Designing a minibinder against a Marivirga IPExxxVDY family protein

The target is an IPExxxVDY family protein from Marivirga, possibly a single domain of it.

Target sequence: MNKQLWQDTFSVDFQLLAISSPLADFQMAWHINEHAKFSLVRAKDHFIELKKGHFLNTSCFQHQTENISIKLLKNKLNESEGPQAFLIPEMKNIDYFLLIQDDTEELEILNVKSTLSKIKNVILVQILDANRLKSVVNLMT

Starting binder: QNLRAKGMTFEEFMEYLIEEAKEEMGDLEDENNKKFIEFLEKAADPKNPEMKKEARKLSNYLVPEYQEVLLSFLQ

In silico complex, binder last:
């Protein structure tokens, strides 16, 4: 049995931005909408399974049209006990991830990065290769 | 979270939301926090002719329980 079976049904079809900012989740979503003209709205929390039967969650905002799906996910998980858990533990210095699935050519990732970098109190916006993240499966669920 | 939002007036509910948002924001002297507070105040001010439009925008940032309550006031 090879390790490829663990990932056979898994594929990454989104572009990924990492955002470092002290803004609260609702502030981040609001400023992204105002600057990039998206329509992010709060959605059901994003859940991951940390241990079998043990789930943690974090905030999720989503912009959904026929051809475009954008998710804003907070990296710090909602947990009040023990060490802080993260959606992507290998990147603890990142506050938010923006996932963009665009079936059109209307959104260019470099333009999105530039627009978000103009938001005051956004410290850094980085384009990431999601396929290089060890914990990328946590973004998919 | 205020599970007792039932029975609140619009003014009481909006005051509760604003205080809860301020607790989440941290530094209220920050310019981005000030801009967001201005947005909340526009959505809460019944004398603002754009109040309902701003409040509908605000509802999109709220957890579902609070969103339902806010929208019920805008009927």
């Amino acid at each position: 049995m090879n390790k490829q079976l663990w990932q056979d049904t898994f594929s990454v079809d989104f572009q990924l931005l990492a955002i470092s900012s002290p803004l609260a989740d609702f502030q981040m979503a609001w400023h992204i909408n105002e600057h990039a003209k998206f329509s992010l709205v709060r959605a059901k929390d994003h859940f991951i399974e940390l241990k079998k039967g043990h789930f943690l969650n974090t905030s999720c905002f989503q912009h959904q049209t026929e051809n475009i799906s954008i998710k804003l996910l907070k990296n710090k998980l909602n947990e009040s006990e023990g060490p802080q858990a993260f959606l992507i533990p290998e990147m603890k210095n990142i506050d938010y991830f923006l996932l963009i699935q665009d079936d059109t050519e209307e959104l260019e990732i470099l333009n999105v990065k530039s627009t978000l970098s103009k938001i005051k109190n956004v410290i850094l916006v980085q384009i990431l290769d999601a396929n290089r993240l060890k914990s990328v499966v946590n973004l998919m669920t | 979270q205020n599970l007792r939002a039932k029975g609140m007036t619009f003014e009481e509910f909006m005051e509760y939301l604003i205080e809860e948002a301020k607790e989440e924001m941290g530094d209220l002297e920050d310019e981005n926090n000030k801009k967001f507070i201005e947005f909340l105040e526009k959505a809460a001010d019944p004398k603002n002719p754009e109040m309902k439009k701003e409040a509908r925008k605000l509802s999109n940032y709220l957890v579902p329980e609070y969103q339902e309550v806010l929208l019920s006031f805008l009927q």

Every structure and binding outcome here is computed, and none has been measured.

1. We begin with two binder swaps, E24V in helix 1 and V63E in a loop. The starting design has no reliable docked position, so we cannot say what the old residues touch. Relative to that design, the pair makes the predicted interaction stronger. Val24 lies against the target's Phe26, and Glu63 against its Arg42. Both pairings make chemical sense, though we cannot divide the credit. This mutant becomes the reference, our best design so far.

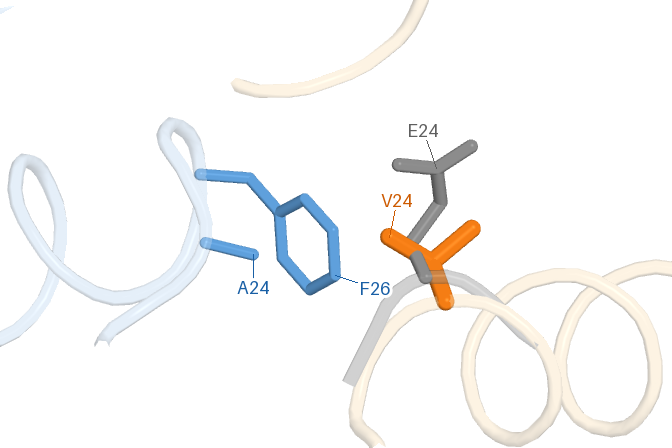
E24V beside the target's Ala24 and Phe26, with the old side chain gray, the new one orange and target residues blue. The close-ups each come from a single predicted structure, whose polar contacts are dashed; the text follows the consensus of the predictions, so the two can differ.

2. Next come F39Y in helix 2, and N60K and Y61V in helix 3. Phe39 rests on the target's Trp30, while Asn60 touches its Val41 and pairs backbones with its Arg42. Tyr61 contacts the target's Ala29, Trp30 and Phe61, hydrogen-bonds to Asn33 and makes a backbone hydrogen bond with Arg42. I'd call this mutant a heavy loser for predicted binding. The model can no longer place it with confidence. I suspect valine is too short to replace such a well-connected ring, but the other swaps may contribute. The reference stays.

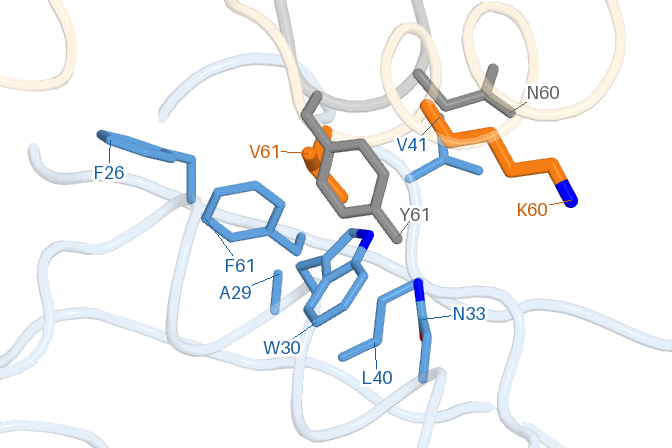
Y61V and N60K with the target's Ala29, Trp30, Asn33, Val41 and Phe61.

3. Now take N32A and K34Q, in helix 2. Asn32 touches the target's His31 and hydrogen-bonds to its Lys120 backbone, while Lys34 has no lasting contact. When these swaps enter the reference, predicted binding is greatly improved. Ala32 nestles against the target's Lys120 and Asn121 and makes a backbone hydrogen bond with His31. The binder's Ala21 also reaches the target's Phe26. A small, helix-friendly alanine may allow closer seating, although Gln34, still without a steady partner, could help indirectly. We keep both.

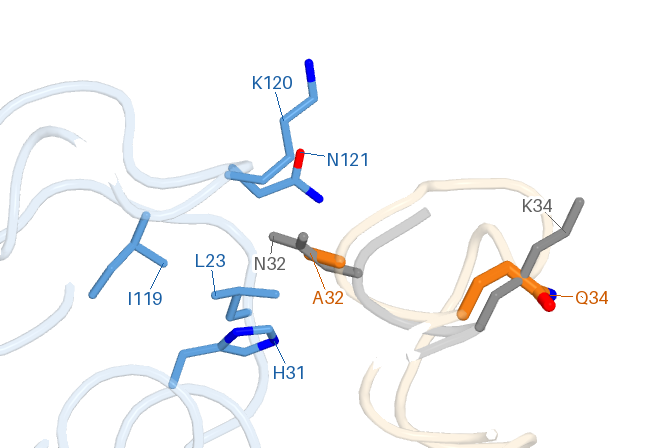
N32A and K34Q with the target's His31, Lys120 and Asn121.

4. L40M replaces a helix 2 leucine that has no steady target contact. Within the binder, this change increases predicted affinity. Methionine makes no steady contact either, so the interface offers no explanation, and better internal packing is only a guess. Met40 joins the reference.

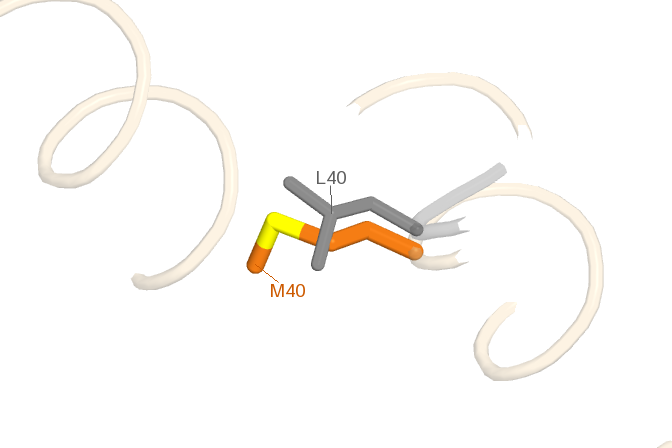
L40M, with no target residue near enough to be drawn.

5. D30S alters a loop aspartate that hydrogen-bonds to the target's Asn121. Under this swap, the modelled interface becomes neither stronger nor weaker. Serine makes the same bond, which suggests the negative charge is dispensable. We stay with Asp30.

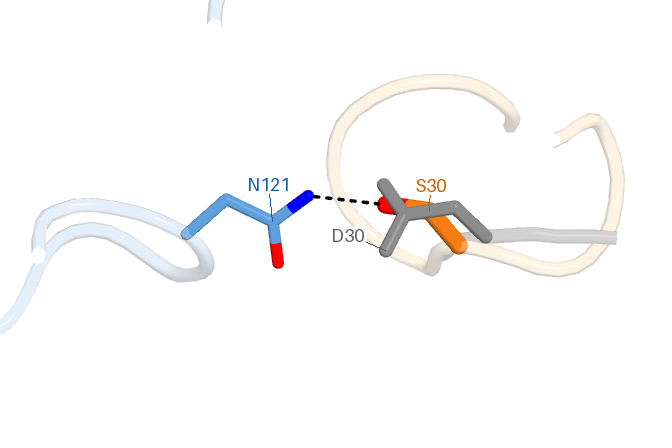
D30S next to the target's Asn121.

6. K35E reverses the charge of a helix 2 residue lying on the target's Trp30. Relative to the reference, it leaves the predicted interaction about as strong. Glutamate touches Trp30 and also the target's His31. Probably the side chain's carbon stem does the packing, whichever charge sits at its tip. The swap is not kept.

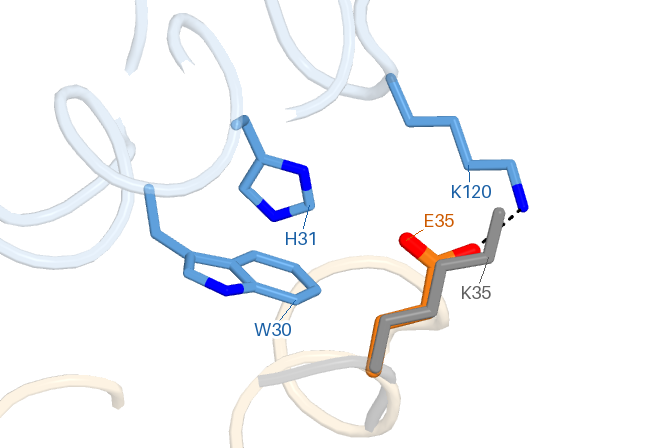
K35E with the target's Trp30, His31 and Lys120.

7. This mutant combines F36S and E63D. Phe36, in helix 2, sits against the target's Phe26, Gln27 and Trp30, and Glu63 forms a salt bridge with its Arg42. For predicted binding, I'd call the pair a major loser. Asp63 preserves the bridge, but Ser36 only grazes the target's Gln27, Trp30 and His31 and loses Phe26. The missing ring is the likelier cause, since serine offers little surface to those aromatics. Neither swap goes forward.

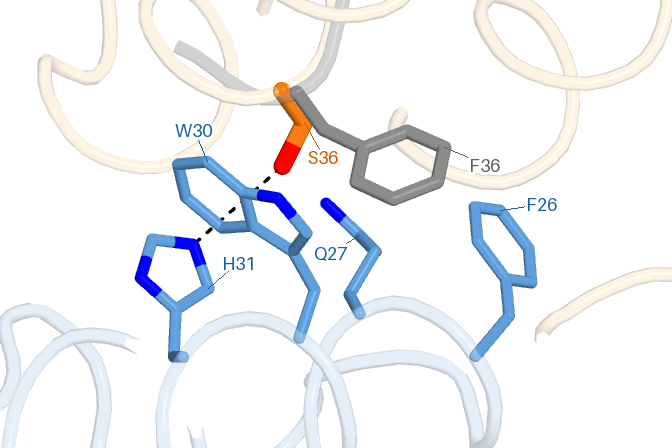
F36S with the target's Phe26, Gln27, Trp30 and His31.

8. N33S, K35Q and F36Y all fall in helix 2. Asn33 hydrogen-bonds to the target's Gln27, Lys35 lies on its Trp30, and Phe36 meets its Phe26, Gln27 and Trp30. With all three introduced, predicted binding is improved. Ser33 and Tyr36 keep those partners, and Gln35 adds the target's His31. The binder's Asp30 now also packs against the target's Asn121, and its Ala32 against His31. The helix may be sitting more snugly, though no single swap can claim that. This is our new reference.

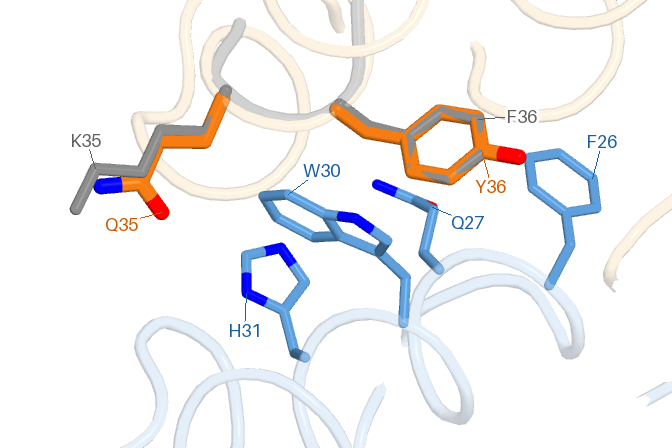
F36Y and K35Q with the target's Phe26, Gln27, Trp30 and His31.

9. Consider F39V, Y61V and E63K together. Phe39 touches the target's Trp30, Tyr61 spans its Ala29, Trp30, Asn33, Arg42 and Phe61, and Glu63 pairs with Arg42. These changes sharply decrease the binder's predicted affinity. No trustworthy placement remains. Two rings are gone and a positive charge is put where it would face an arginine, so any of the three could be responsible. We keep the reference.

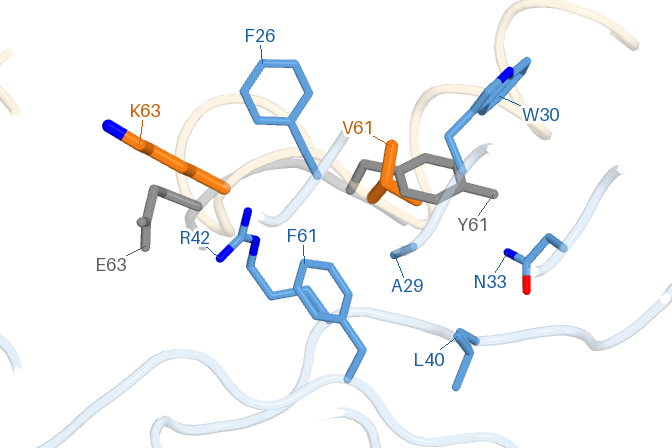
Y61V and E63K with the target's Ala29, Trp30, Asn33, Arg42 and Phe61.

10. Y36F removes the hydroxyl from the ring that meets the target's Phe26, Gln27 and Trp30. Under this swap, the interface is expected to be neither stronger nor weaker. Phenylalanine keeps the same partners, so the ring seems to be what counts, and the hydroxyl probably does not explain mutant 8. Tyr36 stays.

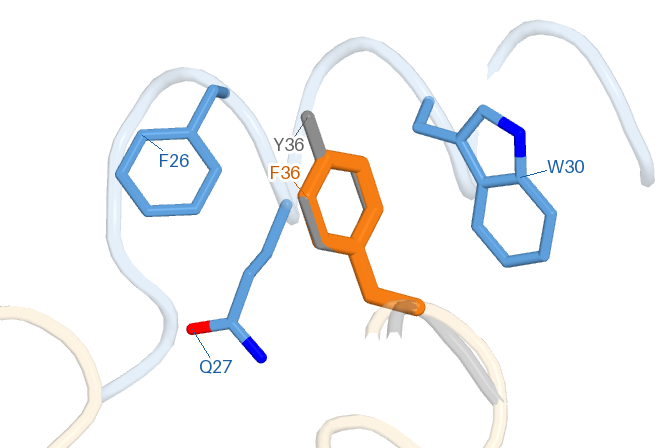
Y36F with the target's Phe26, Gln27 and Trp30.

11. E23R in helix 1 and K57R in helix 3 replace residues with no regular target partner. Relative to the reference, they make the predicted interaction no stronger and no weaker. Arg23 still has no partner, while Arg57 forms a salt bridge with the target's Glu34. That bridge may barely repay the cost of taking two charges away from water. Neither is adopted.

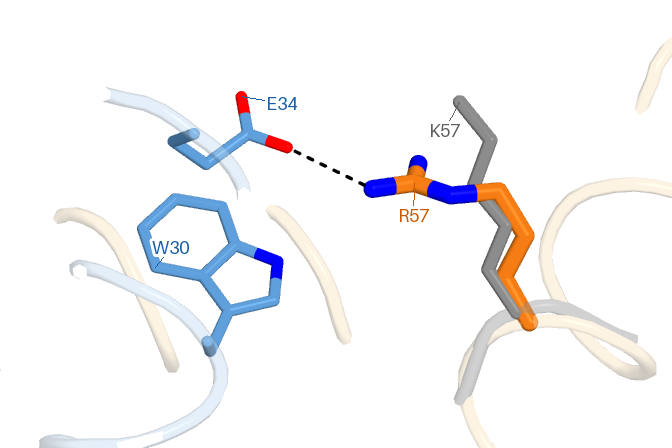
K57R with the target's Trp30 and Glu34.

12. V24E, Q35K and E63V restore three starting residues. Val24 touches the target's Phe26, Gln35 its Trp30 and His31, and Glu63 bridges to its Arg42. I'd call this mutant neutral for predicted binding. Glu24 still touches Phe26, though near the like charge of the target's Asp25, and Lys35 keeps both partners. Val63 lies against Arg42 without a bridge, and the binder's Leu62 loses its backbone hydrogen bond there. Perhaps the swaps from mutant 1 matter less now that helix 2 has changed. The reference stands.

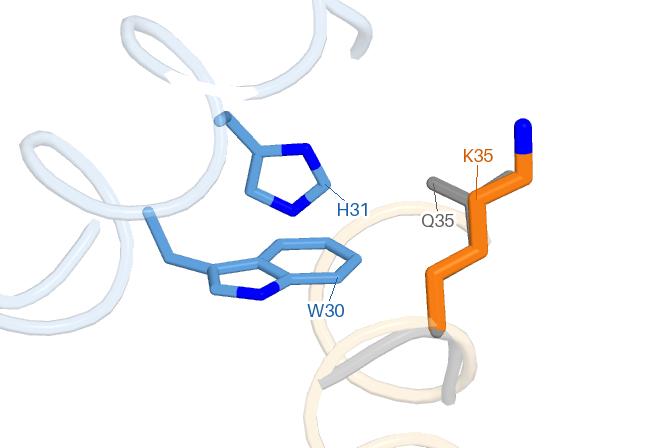
Q35K with the target's Trp30 and His31.

13. We pair Q35E with K57R. Gln35 rests on the target's Trp30 and His31, and Lys57 has no steady contact. When both are introduced, predicted binding is essentially unchanged. Glu35 keeps its packing and bridges to the target's Lys120, while Arg57 again bridges to the target's Glu34. These extra ion pairs appear to add little, so we leave both swaps behind.

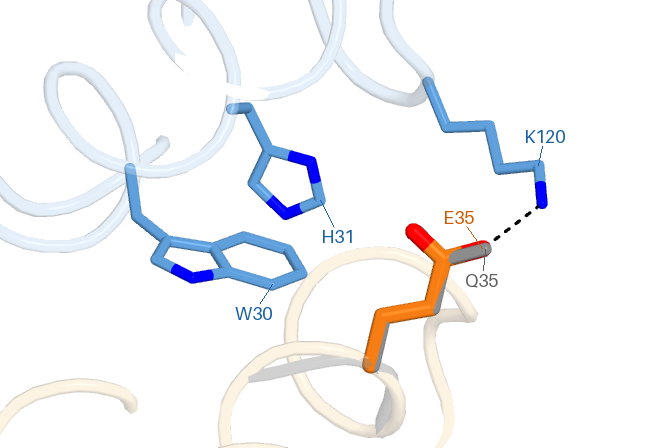
Q35E with the target's Trp30, His31 and Lys120.

14. Here the swaps are Y61R and E63D. Tyr61 packs against the target's Ala29, Trp30 and Phe61 and bonds to its Asn33 and Arg42, while Glu63 bridges to Arg42. Within the binder, the changes greatly decrease predicted affinity. The model finds no dependable docking. Since Asp63 could still form the bridge in mutant 7, I suspect Arg61, which puts a flexible, charged chain in a largely nonpolar spot. The reference is unchanged.

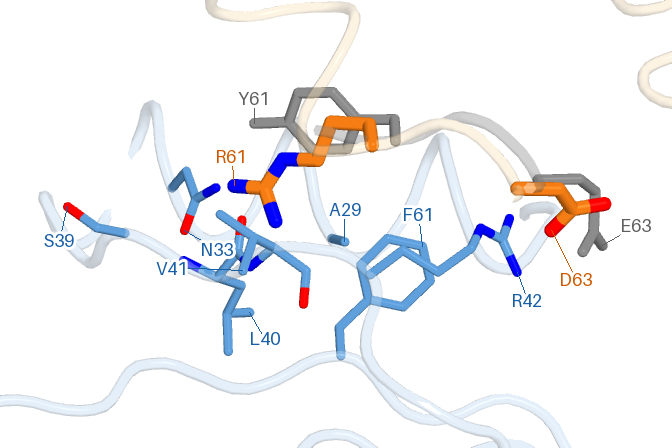
Y61R and E63D laid onto the earlier design's pose, with the target's Ala29, Asn33, Val41, Arg42 and Phe61.

15. Q35E now comes with E65D, in helix 4. Gln35 touches the target's Trp30 and His31, and Glu65 has no persistent contact. Under this pair, the computed interface keeps about the same strength. Asp65 also lacks a partner. Glu35 retains its packing, this time without the bridge to the target's Lys120, which suggests that bridge is marginal. We keep neither.

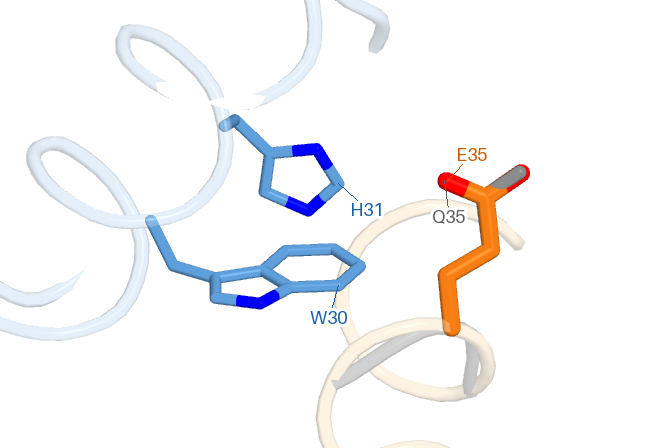
Q35E beside the target's Trp30 and His31.

16. V24E alone replaces the valine against the target's Phe26. Relative to the reference, it makes the predicted interaction neither stronger nor weaker. Glutamate still reaches Phe26, presumably through its carbon stem, and the nearby charge of the target's Asp25 seems tolerated. Val24 stays.

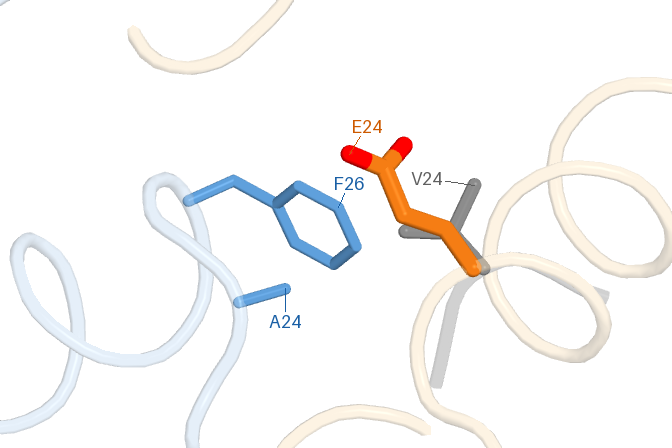
V24E with the target's Ala24 and Phe26.

The best design overall is mutant 8, carrying E24V, N32A, N33S, K34Q, K35Q, F36Y, L40M and V63E. It has a confidently modelled interface and far better predicted binding than the start.

Final binder: QNLRAKGMTFEEFMEYLIEEAKEVMGDLEDEASQQYIEFMEKAADPKNPEMKKEARKLSNYLEPEYQEVLLSFLQ

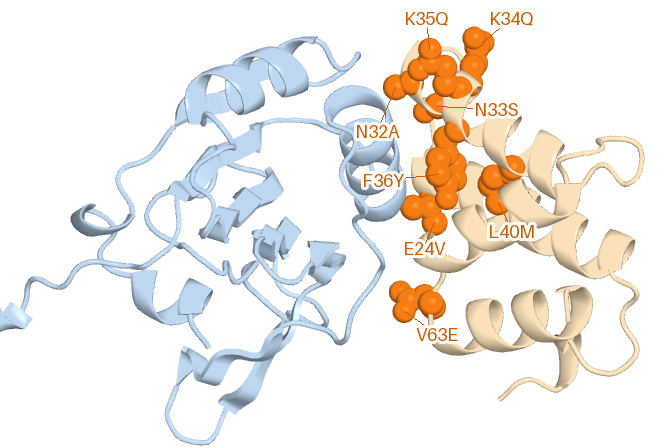
The whole final complex, with the target pale blue, the binder pale orange and side chains that differ from the start as orange spheres.

So what does this target want? The predictions favor aromatic rings around its helical Phe26 and Trp30: phenylalanine or tyrosine at binder position 36, Phe39 on Trp30, and Tyr61 reaching Ala29, Trp30, Asn33 and Phe61. Every mutant that gives up one of these rings fares far worse, although each carries other swaps too, so avoiding small or charged replacements there is an inference.

Around that core, the favored binder has small Ala32 against the target's His31, Lys120 and Asn121, hydrogen-bonding residues at 30 and 33 for the target's Asn121 and Gln27, and backbone bonds from 60 to 62 with the target's Arg42. Met40 helps for reasons the contacts do not reveal. Binder position 24 accepts valine or glutamate, and 35 accepts lysine, glutamine or glutamate. At 63, glutamate or valine can serve, while lysine remains suspect. Extra salt bridges bring no predicted gain, so the priority is to preserve the aromatic packing and the close fit of helix 2.